Changing a nanobody one residue at a time against a DUF501 protein

The target was a DUF501 domain-containing protein from Oceanospirillaceae, possibly just one domain of it.

Target sequence: MSSPDLLTDSDIQFIEQALGRVPRGIISVSSRSPEGQPTALKMHCVVGEAPFPTHFWLCHPLLIEKINFLESQRLVKPLELLIEETPALAKAFLEDQKRYQAIRNACLTDLDKAYLLKLGILEQYLEKRGIGGIEDFSKIRCLHMQIAHLISDDNVIGQWLQDHFNILDFSEDLNEFRQRIKRDKLIENAL

Starting nanobody, numbered sequentially along the chain: QVQLVESGGGLVQAGGSLRLSCAASGSTIKNRRMGWYRQAPGKQRELVAAINPLGNINYADSVKGRFTLSRDNAKNTVYLQMNSLKPEDTAVYYCNVKKLGDYWGQGTQVTVSS

The two are predicted to dock like this:
């Protein structure tokens, strides 16, 4: 059972390669690939004297690039429309937003709260910011955050992406993924 | 239509063990979050253990080290091995999967006597 959240030297090297640097404020690796590579990071709420509302940060280069491709195909706007038109999906996504908010807010220390109060943004941070700091809980800031939330906790949009596009298949490289998405018209069929 | 069928509950003395099973049909469980929850009389339903789409497992603090969740993709089944049972573990245990909404099993009673 691999559940320890300790950062190893190889984890640090992997994260640096994937993100270009090792972010300050990592609490833990929140999820790992079948091969043990970090896939998402749990982040402190205040990093480098600034609020940091991205509580789960996607950090596996293959996943990042697959999601970059889906976003380049203009998937986000039609998916937001689908959420708006589907009450069960909208309800589930709202629950994801609130659960994300609760997890993030539970990580605030008294010092963090005092700092955010000094900046005049504590109430906004606690009560009005959802996944990635979004204010409108019906909207998607980016798909990366939905996948990161899915693999760290749960997220209905992340699961929808997995169900339709099989993003979490680490044996399929980016070129194979792109070709399959286009060949099988998976975006058109999902929408 | 997703269906979850739970089994393995029963009466056991404190310190004993039980193994719960949840067989799923109507959806594969590979690459999906599945969870075990429990509800004692007069209490809210609480998460016991969950496996994420990548196979990573989270446990409630109250059961860490005593309970083990596992998944058999070939049998489309998740298991909850419960060791060192305490009277506080007495509850109805539910299996859950989320697919555009929550699907729950019927529940299986676990009763731990002193």
């Amino acid at each position: 059972m691999s559940s320890p959240d300790l950062l190893t030297d190889s984890d640090i090297q992997f994260i640096e390669q994937a993100l270009g640097r090792v972010p300050r404020g990592i609490i833990s690796v929140s999820s790992r690939s079948p091969e043990g590579q970090p896939t998402a990071l749990k982040m402190h709420c205040v990093v480098g004297e600034a609020p940091f509302p991205t509580h789960f940060w996607l950090c596996h280069p293959l996943l990042i690039e697959k999601i970059n491709f889906l976003e380049s195909q203009r998937l986000v706007k039609p998916l937001e429309l689908l959420i708006e038109e589907t009450p069960a999906l909208a309800k589930a996504f709202l629950e994801d937003q609130k659960r994300y908010q609760a997890i993030r807010n539970a990580c605030l220390t008294d010092l963090d709260k005092a700092y955010l109060l000094k900046l005049g943004i504590l109430e906004q941070y606690l009560e009005k910011r959802g996944i990635g700091g979004i204010e409108d809980f019906s909207k998607i800031r980016c798909l990366h955050m939905q996948i990161a939330h899915l693999i760290s906790d749960d997220n209905v949009i992340g699961q929808w992406l997995q169900d339709h596009f099989n993003i979490l298949d680490f044996s399929e490289d980016l070129n194979e993924f792109r070709q399959r998405i286009k060949r099988d018209k998976l975006i058109e069929n999902a929408l | 239509q997703v269906q979850l069928v739970e089994s393995g509950g029963g009466l056991v003395q404190a310190g004993g063990s039980l193994r719960l099973s949840c067989a799923a049909s109507g959806s594969t469980i590979k690459n999906r979050r599945m969870g075990w929850y429990r509800q004692a009389p007069g209490k809210q339903r609480e998460l016991v253990a969950a496996i994420n789409p990548l196979g990573n497992i989270n446990y409630a603090d109250s059961v860490k080290g005593r309970f083990t969740l596992s998944r058999d993709n070939a049998k489309n089944t998740v298991y909850l091995q419960m060791n060192s049972l305490k009277p506080e573990d007495t509850a109805v245990y539910y299996c859950n999967v989320k697919k555009l909404g929550d699907y729950w099993g019927q529940g299986t009673q676990v009763t731990v006597s002193s």

The structures and binding outcomes described here were all computed, and none was measured.

The first mutant was N56K, in CDR2. Swapped into the starting design, it impaired predicted binding. The binder's Asn56 had hydrogen-bonded to the backbone of target Arg32, whereas lysine reached the backbone of Ser30. Elsewhere, binder Asn52 lost its hydrogen bond to Ser31, and Leu100 left Leu89. A long, positive side chain may have sat awkwardly beside this strand of the target. The starting design remained the baseline.

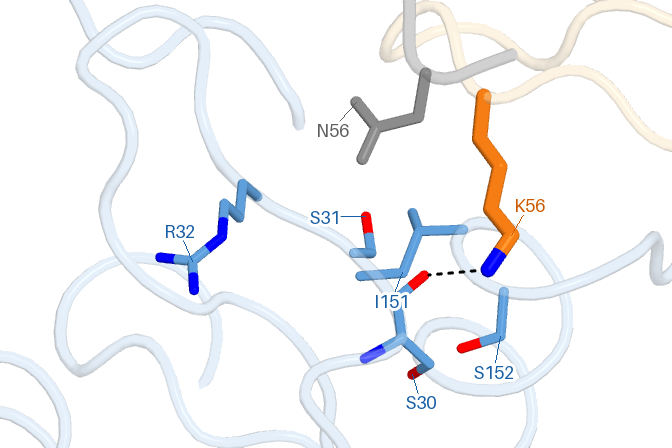
N56K, with the old side chain in gray, the new one in orange, and target residues including Ser30, Ser31 and Arg32 in blue. In every panel, a dashed line is a polar contact in that particular model; only those that persist from model to model count as bonds in the text.

N52L, also in CDR2, was worth a look, because it improved predicted binding. Asparagine had hydrogen-bonded to target Ser31 and the backbone of Ile151. Leucine gave that up and settled against Ser152 and Asp153, where a helix runs into a loop, while binder Asn31 picked up target Leu168. A close nonpolar fit apparently counted for more than the hydrogen bonds. This mutant became the baseline.

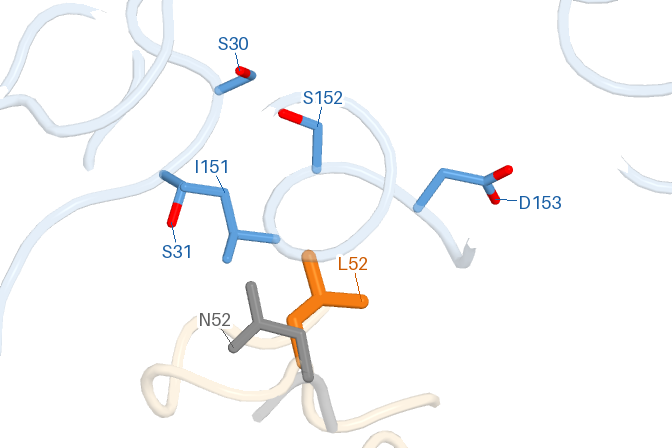
N52L near target Ser31, Ile151, Ser152 and Asp153.

My read on L100T, in CDR3: probably no real difference in predicted affinity. Leucine had rested on target Leu89. Threonine instead lay against Trp160 and hydrogen-bonded to Asp163, including through its backbone. Binder Lys98 gained a contact with Gln159, but Asn31, Arg32 and Asn56 each lost one. The gains and losses seemed to cancel, and Leu100 stayed.

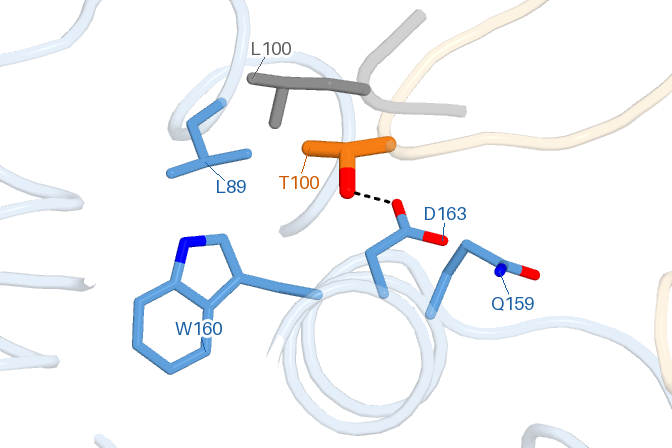
L100T with target Leu89, Gln159, Trp160 and Asp163, the old binder overlaid on the new pose.

Placed in the baseline, the CDR1 change R32K sharply weakened modelled binding. The binder's arginine had lain against Gln159 and formed a salt bridge with Asp163, both on one target helix. Lysine only grazed them, and several other contacts shifted. Since the charge was unchanged, arginine's reach and broad, flat tip probably mattered. The change was dropped.

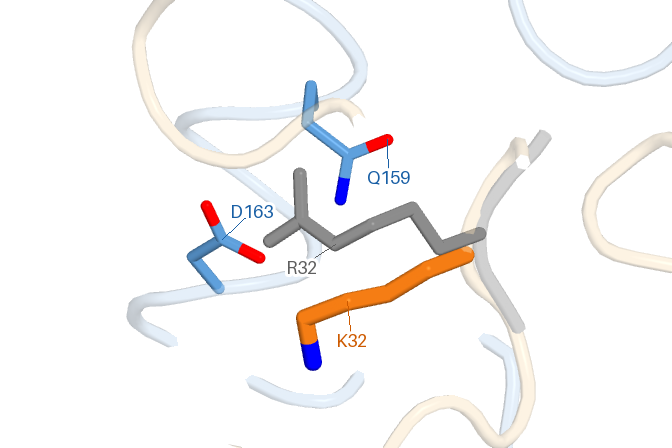
R32K beside target Gln159 and Asp163.

L54F, in CDR2, deserved a look, because it badly impaired predicted binding. Leucine had nestled among target Thr39, Ile151, Leu168 and Phe170, a largely hydrophobic pocket. Phenylalanine kept these and added target Arg32, Pro34 and Leu63. Salt bridges appeared elsewhere, although binder Asn31 lost Gln162 and Asn56 lost its hydrogen bond. The extra contacts don't explain the result, but the ring may have crowded the pocket. Leu54 stayed.

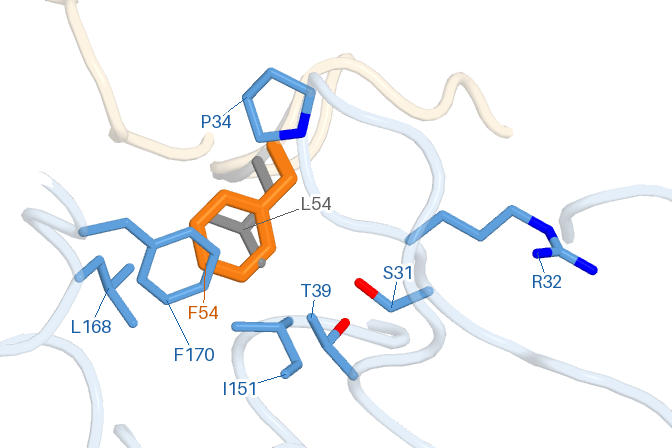
L54F among target Arg32, Pro34, Thr39, Ile151, Leu168 and Phe170.

For N56G, my read was that predicted affinity probably stayed about level. Asparagine had touched target Ser31 and bonded to the backbone of Arg32. Glycine made no lasting contact, though binder Leu54 now touched that arginine and Asn31 lost Gln162. The side chain at 56 therefore seemed to contribute little. The baseline kept Asn56.

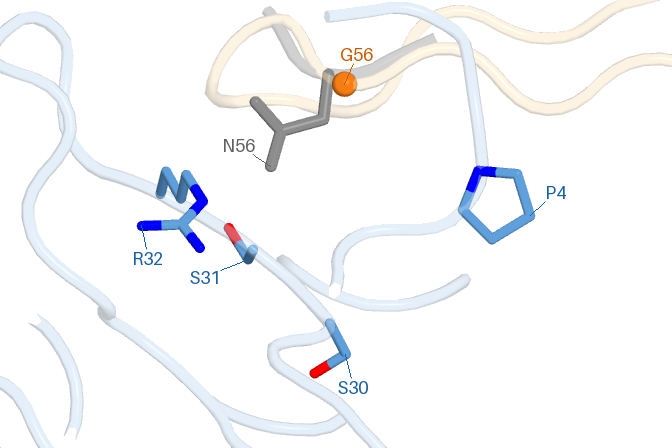
N56G next to target Ser30, Ser31 and Arg32.

Swapped into the baseline, L52F reduced predicted binding. Phenylalanine met the same target residues as leucine, Ser152 and Asp153, so the contacts offer no explanation. Perhaps a rigid ring fitted that surface less comfortably. Leu52 was retained.

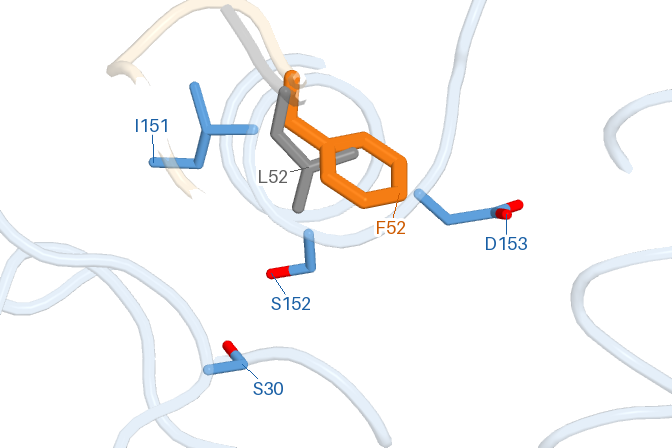
L52F against target Ser152 and Asp153.

N56W was worth a look, because it greatly impaired modelled binding. Tryptophan gave up asparagine's contacts with target Ser31 and Arg32 and leaned on Asp5, near the target's N-terminus. Binder Asn31 again lost Gln162. Glycine had shed the same contacts harmlessly, so bulk was the likelier problem. The change was discarded.

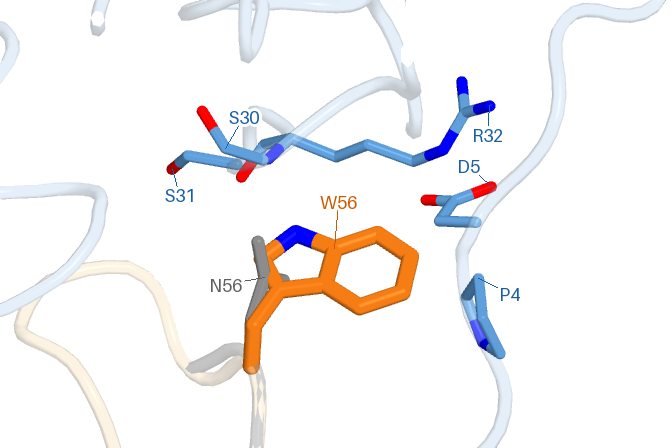
N56W with target Asp5, Ser31 and Arg32.

My read on L54W: probably a large loss in predicted affinity. Where leucine had fitted among target Thr39, Ile151, Leu168 and Phe170, the tryptophan mutant could not be placed reliably, so its contacts are unknown. As with phenylalanine, the side chain may simply have been too big. The baseline held.

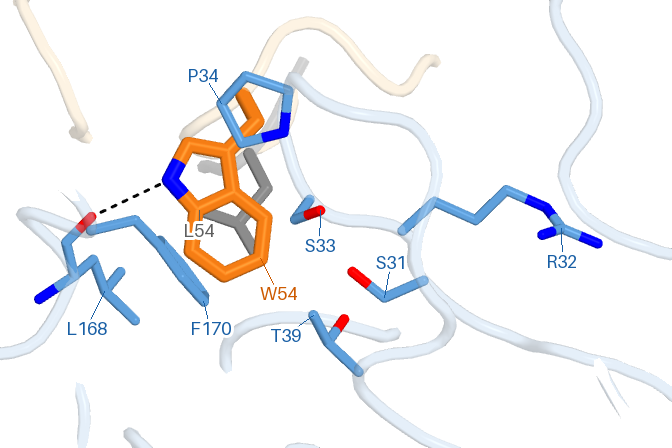
L54W in the region of target Thr39, Leu168 and Phe170.

Introduced into the baseline, N56Q left predicted binding about the same. Glutamine only brushed target Ser30, giving up Ser31 and Arg32, while binder Asn31 lost Gln162 and Leu100 lost Leu89. This supported the idea that position 56 needed no particular contact and tolerated a modest, neutral residue. Asn56 remained.

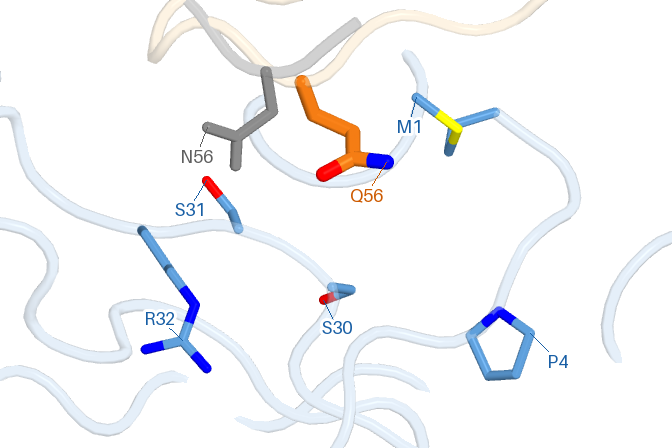
N56Q near target Ser30, Ser31 and Arg32.

L52V merited a look, because it weakened predicted binding. The shorter valine kept target Asp153 but traded Ser152 for Ile151. Binder Asn31 lost Gln162, and Asn56 lost its hydrogen bond. With asparagine, phenylalanine and valine all behind leucine, the site seemed to select for shape as well as hydrophobicity. Leu52 stayed.

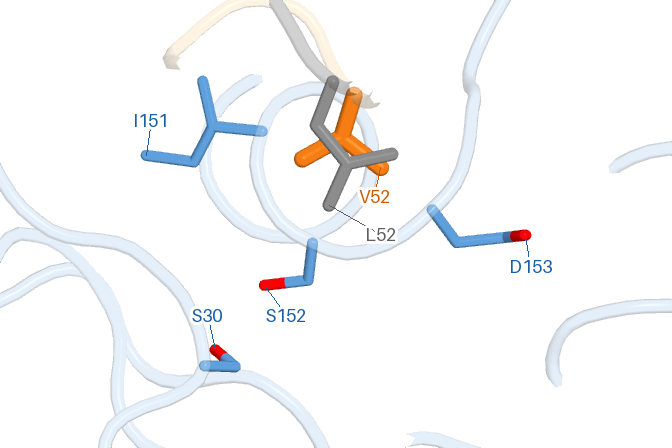
L52V beside target Ile151, Ser152 and Asp153.

My read on L54G was probably a steep drop in predicted affinity. Without a side chain, the residue lost target Thr39, Leu168 and Phe170 and only skimmed Ser31, Arg32 and Ile151. Binder Leu52 also slipped off Ser152, and a backbone hydrogen bond from Asn31 to Gln159 did not compensate. Emptying the pocket appeared as costly as overfilling it, and leucine was kept.

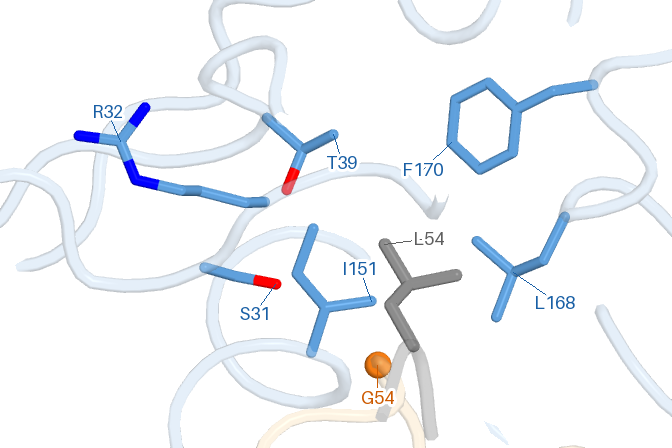
L54G with target Thr39, Ile151, Leu168 and Phe170.

Swapped into the baseline, the CDR3 change K98R boosted predicted binding. Lysine had formed a salt bridge with target Asp154. Arginine kept it, added salt bridges to Glu95 and Asp96 on a neighbouring helix, and hydrogen-bonded to the backbone of Ala92. Both side chains sat near the target's similarly charged Arg99. Arginine's wide tip can engage several acceptors at once, which likely suited this acidic patch. The change joined N52L in the baseline.

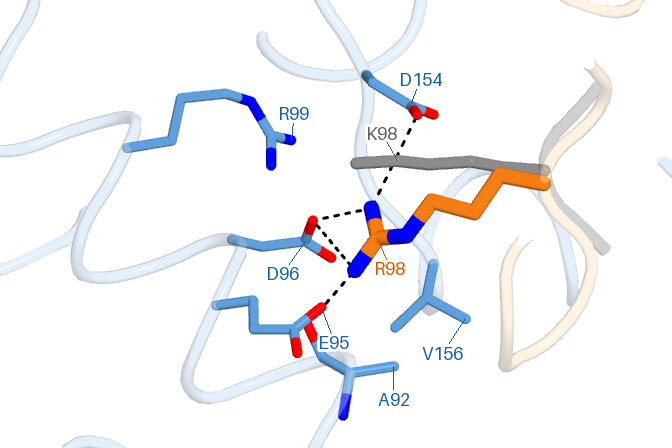
K98R among target Ala92, Glu95, Asp96, Arg99 and Asp154.

N31Y, in CDR1, was worth a look, because it improved modelled binding. In the baseline, asparagine had touched only target Leu168. Tyrosine lay against both Leu168 and Gln162, and its backbone hydrogen-bonded to Gln159. Binder Arg33 also gained a salt bridge to Asp153. The ring probably helped by spanning the target's helix and adjoining loop. This change was carried forward too.

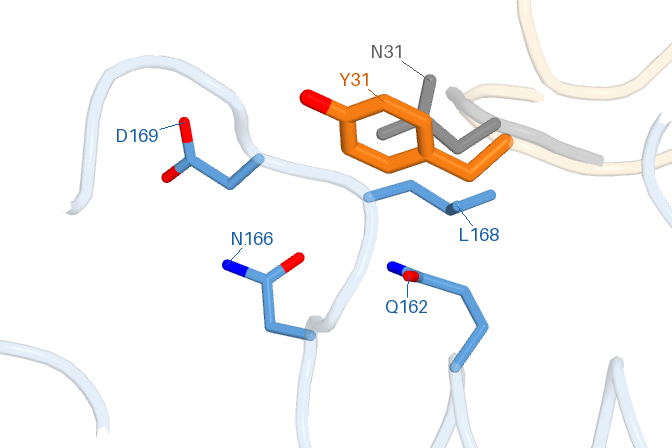
N31Y beside target Gln162 and Leu168.

My read on R98Y: probably a large loss in predicted affinity. Tyrosine rested on target Ala92 and Val156 but gave up arginine's hydrogen bond and its salt bridges to Glu95, Asp96 and Asp154. Binder Arg33 lost its salt bridge to Asp153 as well. Removing the like charge near target Arg99 was apparently poor compensation for leaving the acids unpaired. Arg98 stayed.

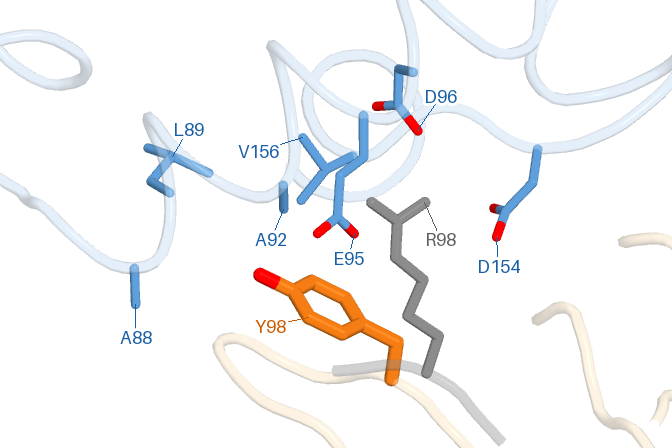
R98Y with target Ala92, Glu95, Asp96, Asp154 and Val156.

Placed in the baseline, R32Y severely impaired predicted binding. Tyrosine still lay against target Gln159, but offered Asp163 a hydrogen bond in place of a salt bridge. Binder Arg98 touched Asp154 more closely but lost Ala92 and Glu95, and Leu100 lost Leu89. Together with the lysine result, this suggested that position 32 needed both arginine's charge and its shape. Arg32 was kept.

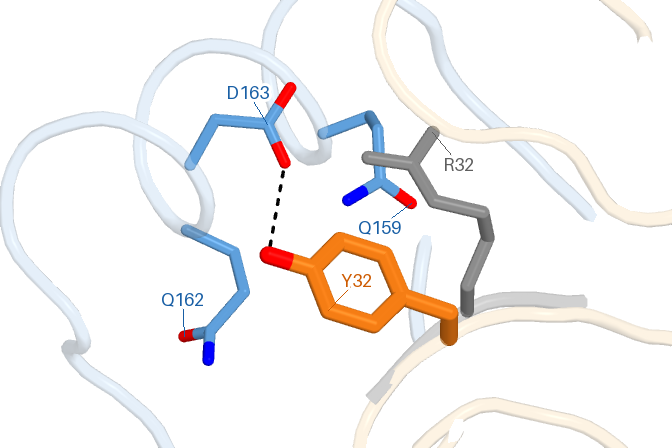
R32Y near target Gln159, Gln162 and Asp163.

The best design overall combined N31Y, N52L and K98R. It was predicted to bind far better than the starting nanobody, and its interface was modelled with confidence.

Final sequence: QVQLVESGGGLVQAGGSLRLSCAASGSTIKYRRMGWYRQAPGKQRELVAAILPLGNINYADSVKGRFTLSRDNAKNTVYLQMNSLKPEDTAVYYCNVRKLGDYWGQGTQVTVSS

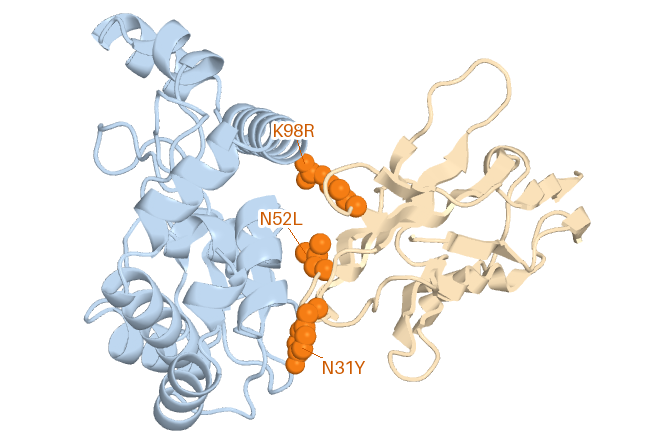
The final complex, with the target in pale blue, the binder in pale orange and the side chains changed from the start as orange spheres.

Against this target, the predictions favor a snug hydrophobic CDR2 supported by arginines. Binder position 54 wants leucine in the pocket formed by target Thr39, Ile151, Leu168 and Phe170, and position 52 wants leucine against Ser152 and Asp153. Arginine is preferred at 32, facing Asp163, and at 98, facing Glu95, Asp96 and Asp154. Tyrosine at 31 usefully covers Gln162 and Leu168. Binder Arg33 and Pro53 also meet the target, at Asp153 and Asp154 and at Leu150 respectively, but were never varied. There is more freedom at 100, which accepted threonine, and at 56, which accepted glycine or glutamine. The predictions argue against aromatic or smaller residues at 52 and 54, lysine or tryptophan at 56, and replacing the arginine at 32 or 98, even with lysine.